Substitutions in a nanobody directed at a LytTR-type domain

The surface covered by the nanobody combined helices, a short stretch of strand and adjoining loops, with hydrophobic side chains lying among largely basic ones. It belonged to an HTH LytTR-type domain-containing protein from Polaribacter. All structures and changes in binding described here came from computer prediction, with no laboratory measurement.

Target sequence: MLIVNDKLLRLKSEKINRIKEDEITLYSENKKENITIHINKLIYITIDGNYASFFIETGNGIKELILRNTLSNILKQIKNYPFIFRCHKSYIINSLFFDKITGNARGYSLKSNRIENKIPVSRSLHKVDLEKLLQK

Starting nanobody: QVQLQESGGGLVQAGGSLRLSCKASGITSRFIYMTWYRQAPGKERELVALIDILGDTNTVDSVKGRFTISRDNVQNTVYLEMNNLKPEDTAVYYCNAVLLSTLEPYWGQGTQVTVSS

Residues are numbered sequentially along each chain, without an antibody numbering scheme. Substitutions always refer to the binder, and each round was built on and compared with the best design so far.

1. Ile32 to Met, Ile53 to Gln and Thr59 to Glu were introduced together. Ile32 had rested on target Phe85 and Ile53 on Ser124 and Leu125, while the Thr59 backbone hydrogen-bonded to Lys76. Predicted binding was far weaker. No reliable pose emerged, and no single substitution could be blamed.

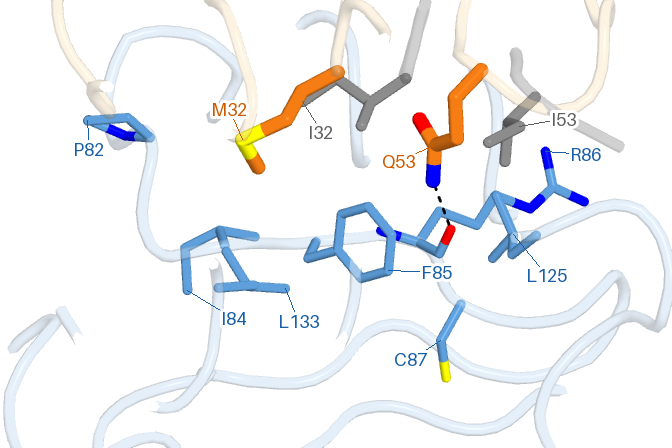
Ile53 to Gln and Ile32 to Met near target Phe85 and Leu125, with old side chains gray, new ones orange and target residues blue. Dashes in these pictures mark polar contacts in a single prediction; some don't hold up in repeat predictions, and the text doesn't count them.

2. Tyr33 to Glu replaced a CDR1 ring that lay against target Lys79 and hydrogen-bonded to its backbone. The predicted effect was strongly negative, and the complex could not be modelled with confidence. Despite the nearby lysine, a carboxylate may have been costly to bury beside the target's nonpolar Leu75 and Pro82.

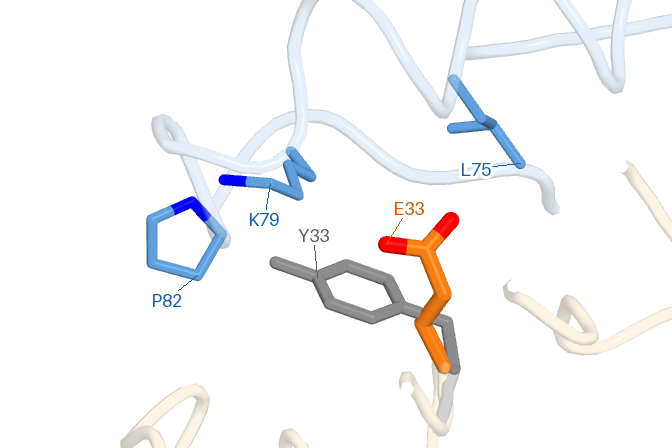
Tyr33 to Glu, overlaid on the earlier pose, with target Leu75, Lys79 and Pro82.

3. Leu50 to Asp, Ile53 to His and Asn58 to Ile all fell in CDR2. Leu50 had grazed target Leu75, Lys76 and Lys79, Ile53 met Ser124 and Leu125, and Asn58 touched Ser72 and hydrogen-bonded to Lys76. The variant was far inferior by the score and had no dependable pose. Added polarity at 50 and 53, or its removal at 58, could have been responsible.

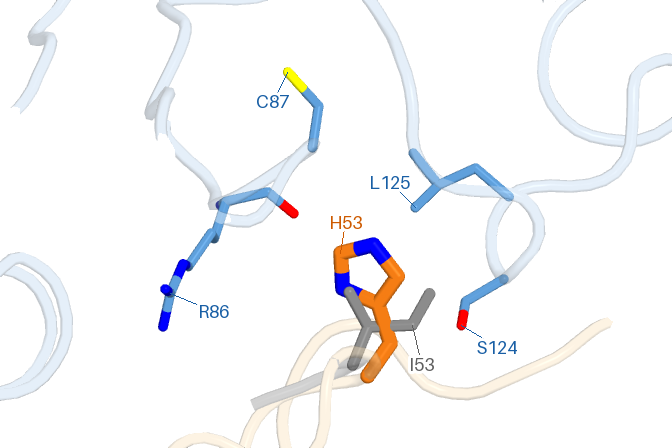
Ile53 to His, overlaid on the earlier pose, near target Ser124 and Leu125.

4. Tyr33 to Glu, at target Lys79, was paired with Ser101 to Met, where the CDR3 serine only brushed Leu133 and Lys136. The pair was predicted to diminish binding greatly, leaving no credible pose. Glu33 had done the same alone, so little could be learned about methionine.

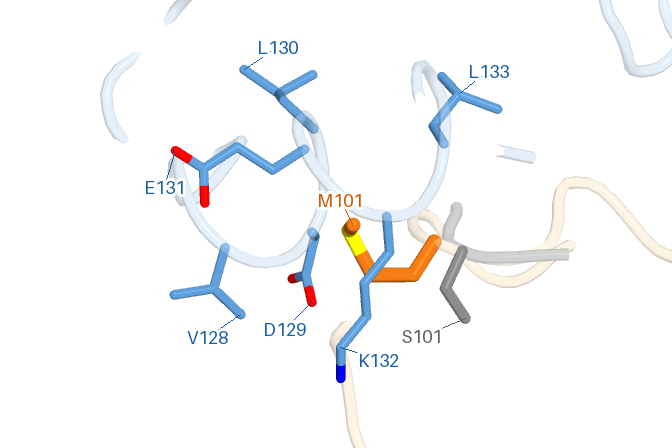
Ser101 to Met, overlaid on the earlier pose, near target Asp129, Lys132 and Leu133.

5. Ser29 to Thr added a methyl group to a CDR1 residue lying against target Asp129. Predicted binding was weaker. The threonine kept no consistent contact, perhaps because its branched side chain fitted poorly in that part of the loop.

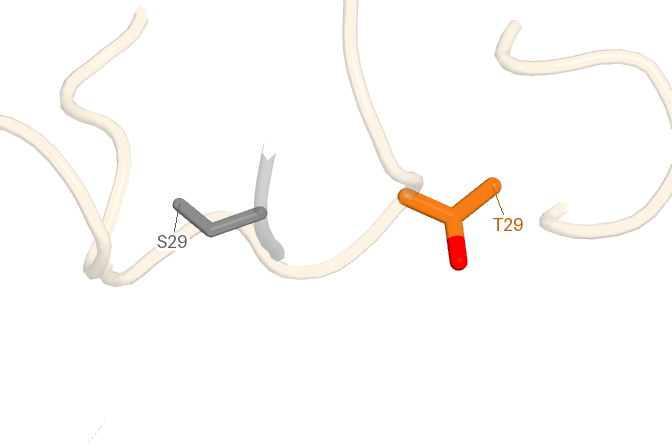
Ser29 to Thr, with the old binder superposed on the new pose and no target residue close enough to draw.

6. Leu100 to Arg altered a CDR3 side chain nestled against target Phe85, Leu125 and Asp129. Predicted binding was essentially unchanged. The pose shifted, with Arg100 meeting Phe83 and Leu133 and hydrogen-bonding to the backbone of Leu133 and Gln135. Binder Arg30 gained a salt bridge to Asp129 while contacts with Lys76 and Lys79 were lost, so gains and losses may have cancelled. Leu100 was retained.

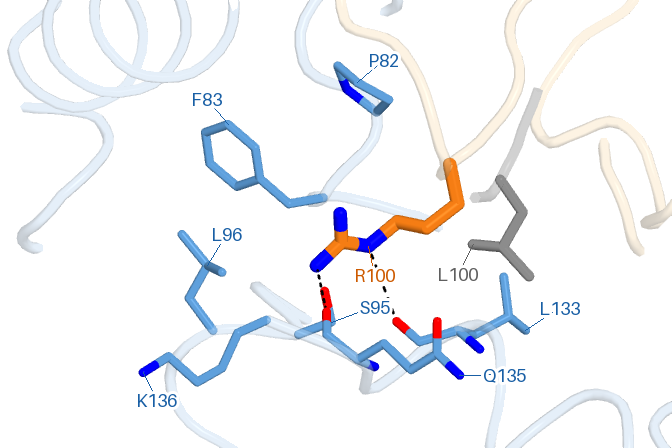
Leu100 to Arg near target Phe83, Leu133 and Gln135, with the old binder superposed on the new pose.

7. Leu54 to Phe enlarged a CDR2 residue that lay across target Arg86, His88 and Lys89. The predicted effect was neutral. The ring kept those partners and also reached Cys87 and Ser122, suggesting that the site had room for bulk but offered little reward for it. The substitution was not kept.

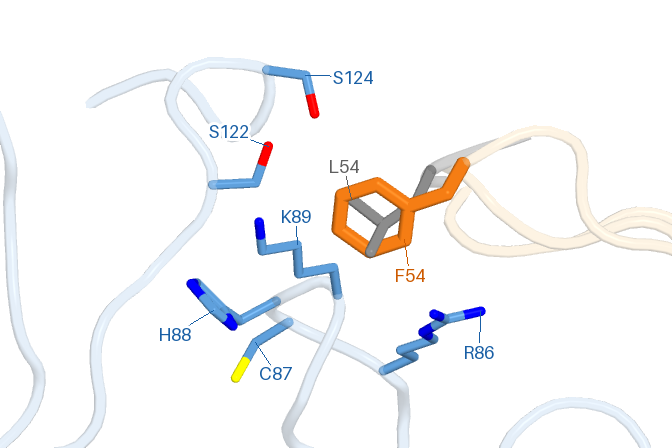
Leu54 to Phe beside target Arg86, His88, Lys89 and Ser122.

8. Arg30 to Met, Ile32 to Tyr and Tyr33 to Glu changed CDR1 residues that had contacted target Ser124, Phe85 and Lys79, respectively. Predicted binding was much weaker, and the placement of the binder was uncertain. Glu33 was again a sufficient explanation, masking any effect of the others.

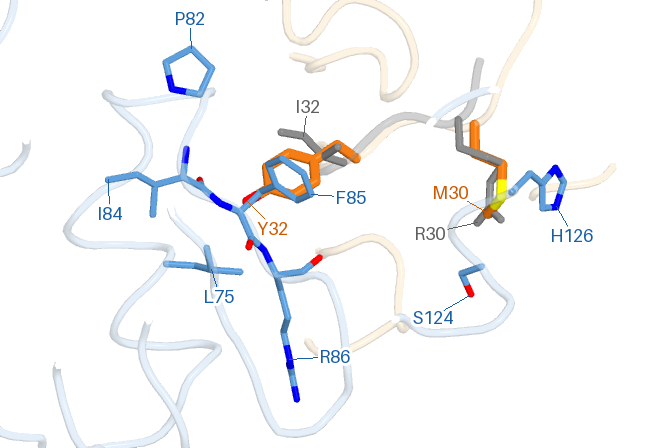
Ile32 to Tyr and Arg30 to Met, overlaid on the earlier pose, near target Phe85, Ser124 and His126.

9. Arg30 to Gln removed a charge from a residue hydrogen-bonded to the backbone of target Ser124. This was predicted to boost binding greatly, and the variant became the best design so far. Gln30 hydrogen-bonded to the backbone of both Ser124 and His126, lay against Leu125 and His126, and bonded through its own backbone to Asp129. The shorter amide, able to donate and accept hydrogen bonds, probably matched this exposed main chain well. Binder Ile32 also reached Pro82.

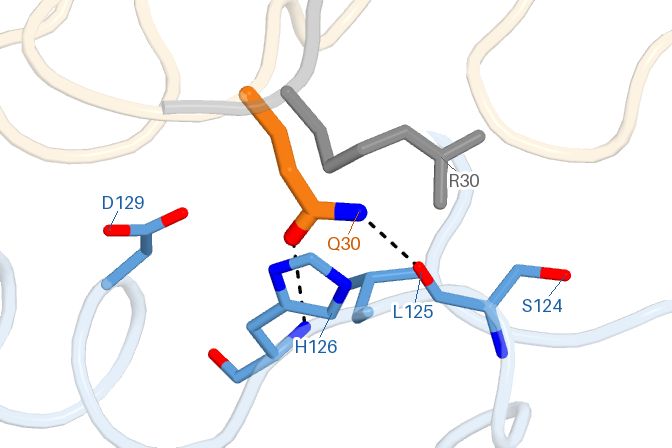
Arg30 to Gln with target Ser124, Leu125, His126 and Asp129.

10. Leu54 to Glu placed an acid where leucine had covered target Arg86, His88 and Lys89. The variant was inferior by the score. Glu54 kept those neighbours and hydrogen-bonded to Ser122, but formed no salt bridge. This basic patch seemed to prefer nonpolar cover, possibly because binder Asp52 and Asp56 already paired with Arg86.

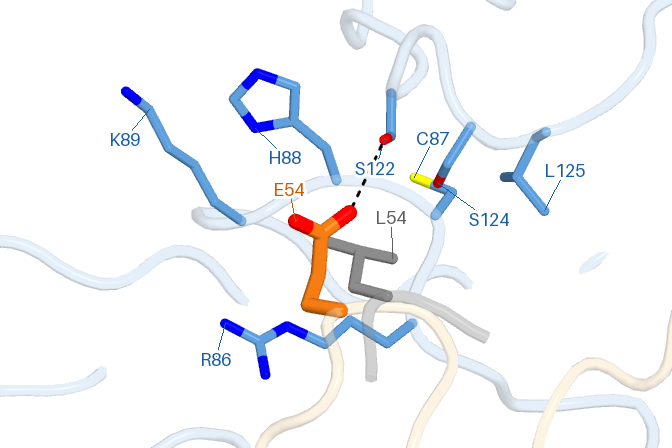
Leu54 to Glu among target Arg86, His88, Lys89 and Ser122.

11. Gln30 to Pro and Leu54 to Arg changed the residues facing target Ser124 to His126 and Arg86 to Lys89, respectively. The predicted effect was severely negative, with no trustworthy pose. Proline could not reproduce glutamine's side-chain hydrogen bonds, and arginine faced like charges; either might have sufficed.

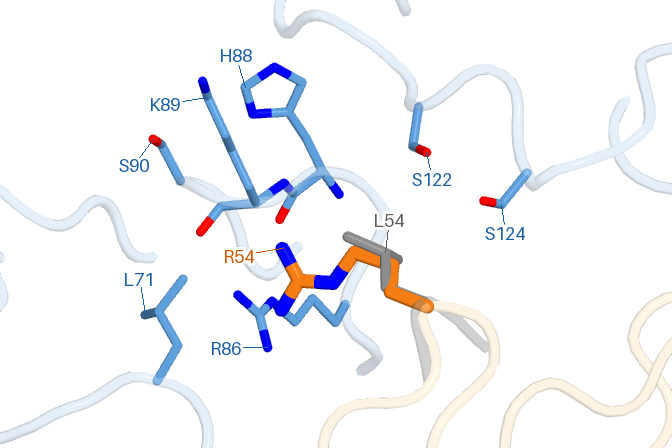
Leu54 to Arg, overlaid on the earlier pose, near target Arg86, His88 and Lys89.

12. Ile32 to Val shortened a side chain touching target Pro82 and Phe85, while Pro105 to Ile changed a CDR3 residue with no regular partner. By the score, the variant was about level, and it was set aside. Val32 held only Phe85 and Ile105 picked up Pro82, so one contact may simply have replaced another.

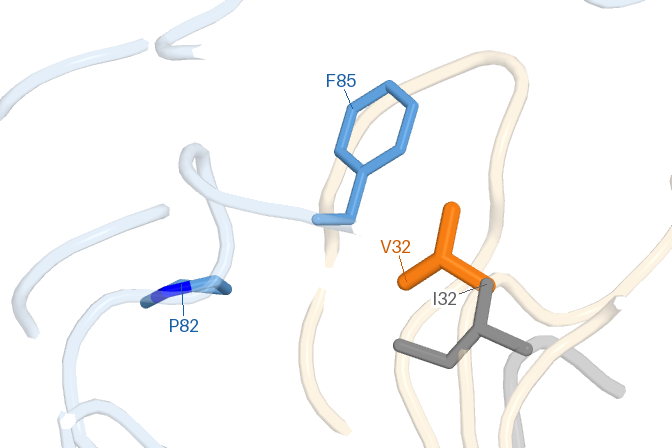
Ile32 to Val beside target Pro82 and Phe85.

13. Gln30 to Arg, Tyr33 to Asn and Leu99 to Ala were combined. Gln30 had engaged target Ser124 to His126 and Asp129, Tyr33 had bonded to the Lys79 backbone, and Leu99 had no stable contact. Predicted binding hardly changed, and none was kept. Arg30 now hydrogen-bonded to His126 and Asp129 as well as Ser124, Asn33 skimmed Leu75, and Ala99 remained uninvolved. Since this reversed the substitution of round 9, the accompanying changes may have compensated.

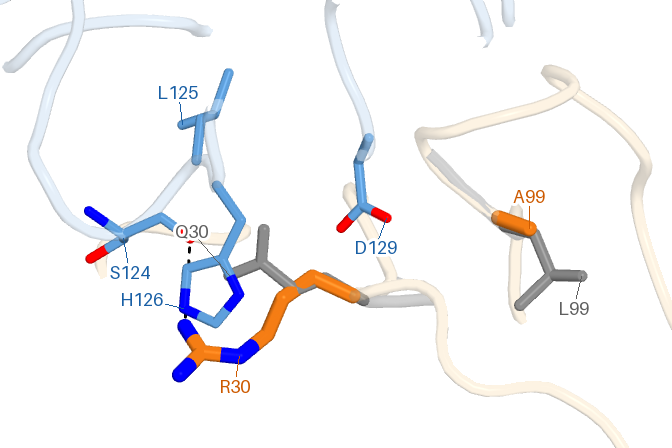
Gln30 to Arg and Leu99 to Ala, with target Ser124, Leu125, His126 and Asp129.

14. Leu103 to Arg changed a CDR3 residue seated among target Pro82, Phe83, Phe85 and Leu133. It was predicted to diminish binding. Arg103 gained a hydrogen bond to Ser95 but lost Phe85, apparently a poor exchange in so hydrophobic a site.

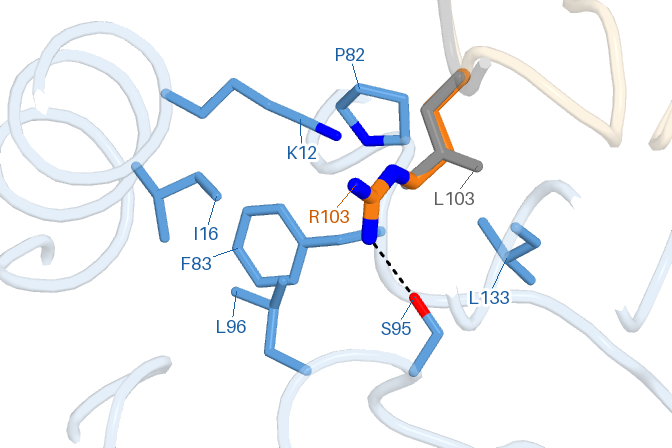
Leu103 to Arg near target Pro82, Phe83, Ser95 and Leu133.

15. Leu103 to Tyr put an aromatic ring in place of the leucine in that same cluster. Predicted binding was weaker. Tyrosine likewise bonded to target Ser95 and gave up Phe85, which suggested that fit against Phe85 mattered, and that charge alone did not explain the arginine result.

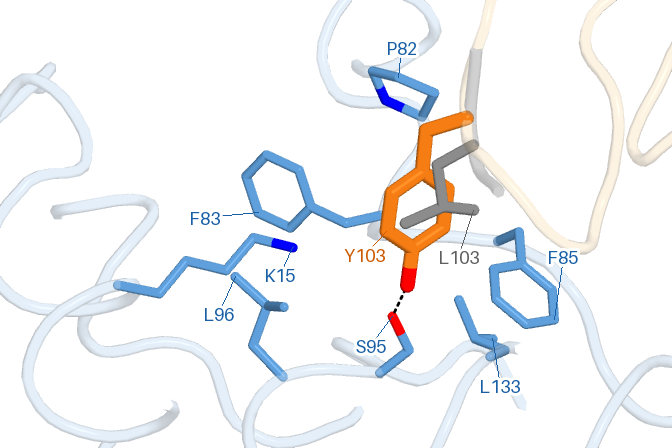
Leu103 to Tyr near target Phe83, Phe85, Ser95 and Leu133.

16. Ile32 to Val and Tyr33 to Leu reduced the side chains at target Pro82 and Phe85 and at the Lys79 backbone, respectively. The variant was superior by the score, and both substitutions were carried forward. Val32 kept Phe85 and Leu33 had no lasting contact, but binder Leu50 now settled against Leu75 and Lys76. Smaller residues may have allowed CDR2 to sit closer, although neither was tested alone.

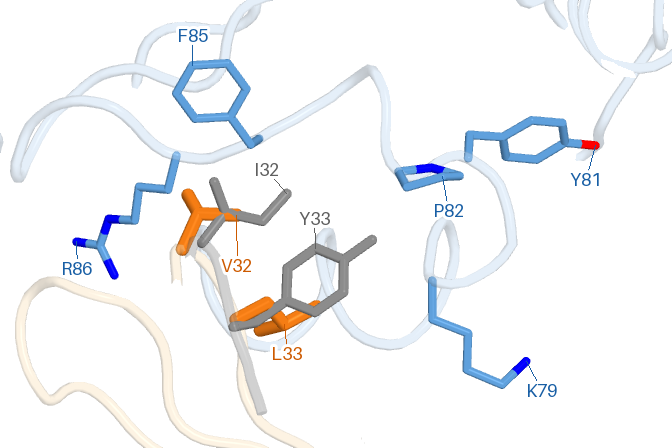
Ile32 to Val and Tyr33 to Leu near target Lys79, Pro82 and Phe85.

17. Leu54 to Ile, Val98 to Ile and Pro105 to Ile were made together. Leu54 had covered target Arg86, His88 and Lys89, Val98 touched Pro82, and Pro105 lacked a steady partner. The predicted effect was positive, making this the best design so far. Ile54 and Ile98 kept the same partners, Ile105 joined them at the interface by reaching Pro82, and binder Asp52 added packing against Arg86. Fuller cover of Pro82 may have helped, but the contributions could not be separated.

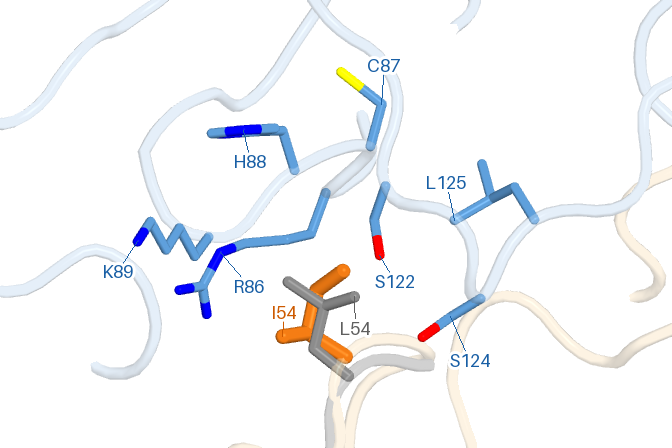
Leu54 to Ile against target Arg86, His88 and Lys89.

18. Ile98 to Leu and Ser101 to Leu changed CDR3 residues lying against target Pro82 and against Asp129 and Lys132, respectively. Predicted binding was weaker. Both kept their partners, and the Leu101 backbone bonded to Lys136. However, binder Gln30 lost its bond to Asp129, Thr59 its bond to Lys76, and Leu100 its contact with Leu125, suggesting that the pair disturbed the wider fit.

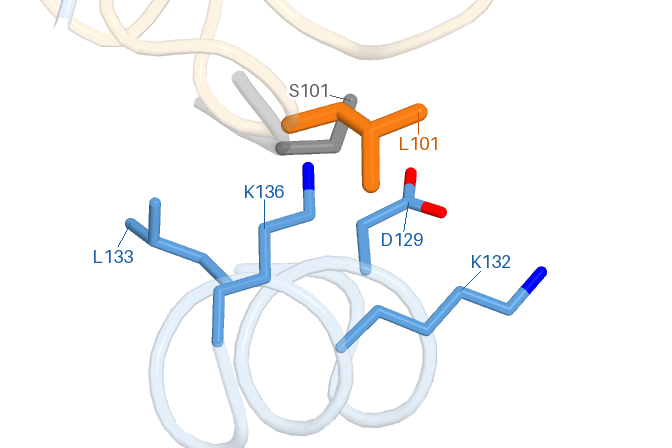
Ser101 to Leu near target Asp129, Lys132, Leu133 and Lys136.

The best design overall came from round 17 and carried Gln30, Val32, Leu33, Ile54, Ile98 and Ile105. Its interface was modelled with confidence, and its predicted binding was far stronger than that of the starting nanobody.

Final nanobody: QVQLQESGGGLVQAGGSLRLSCKASGITSQFVLMTWYRQAPGKERELVALIDIIGDTNTVDSVKGRFTISRDNVQNTVYLEMNNLKPEDTAVYYCNAILLSTLEIYWGQGTQVTVSS

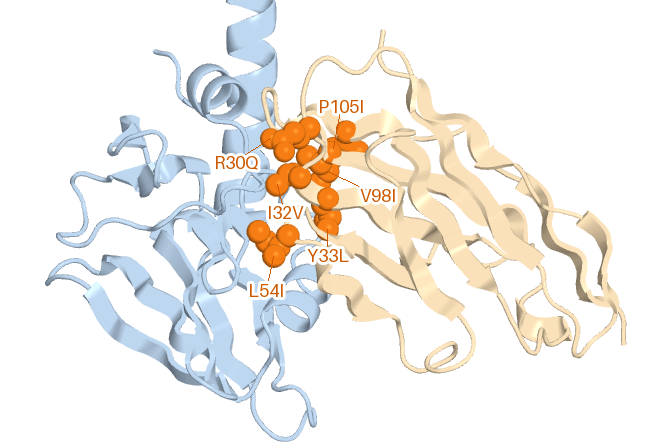
The final complex, with the target pale blue, the binder pale orange and side chains that differ from the start as orange spheres.

Taken together, the predictions favored aliphatic side chains over the target's hydrophobic patch of Pro82, Phe83, Phe85, Leu125 and Leu133, supplied by binder Val32, Ile53, Ile98, Leu100, Leu103 and Ile105. Around that patch, they favored glutamine at 30 for the Ser124 to His126 backbone, serine at 29 beside Asp129, and a nonpolar residue at 54 across Arg86, His88 and Lys89. Binder Asp52 and Asp56 paired with Arg86, Asp61 paired with Lys31, and residues 57 to 59 hydrogen-bonded to Ser72 and Lys76, although none of these was varied alone. The predictions weighed against glutamate at 33 or 54, despite the basic surroundings, against threonine at 29, and against larger residues at 103 that traded contact with Phe85 for a hydrogen bond.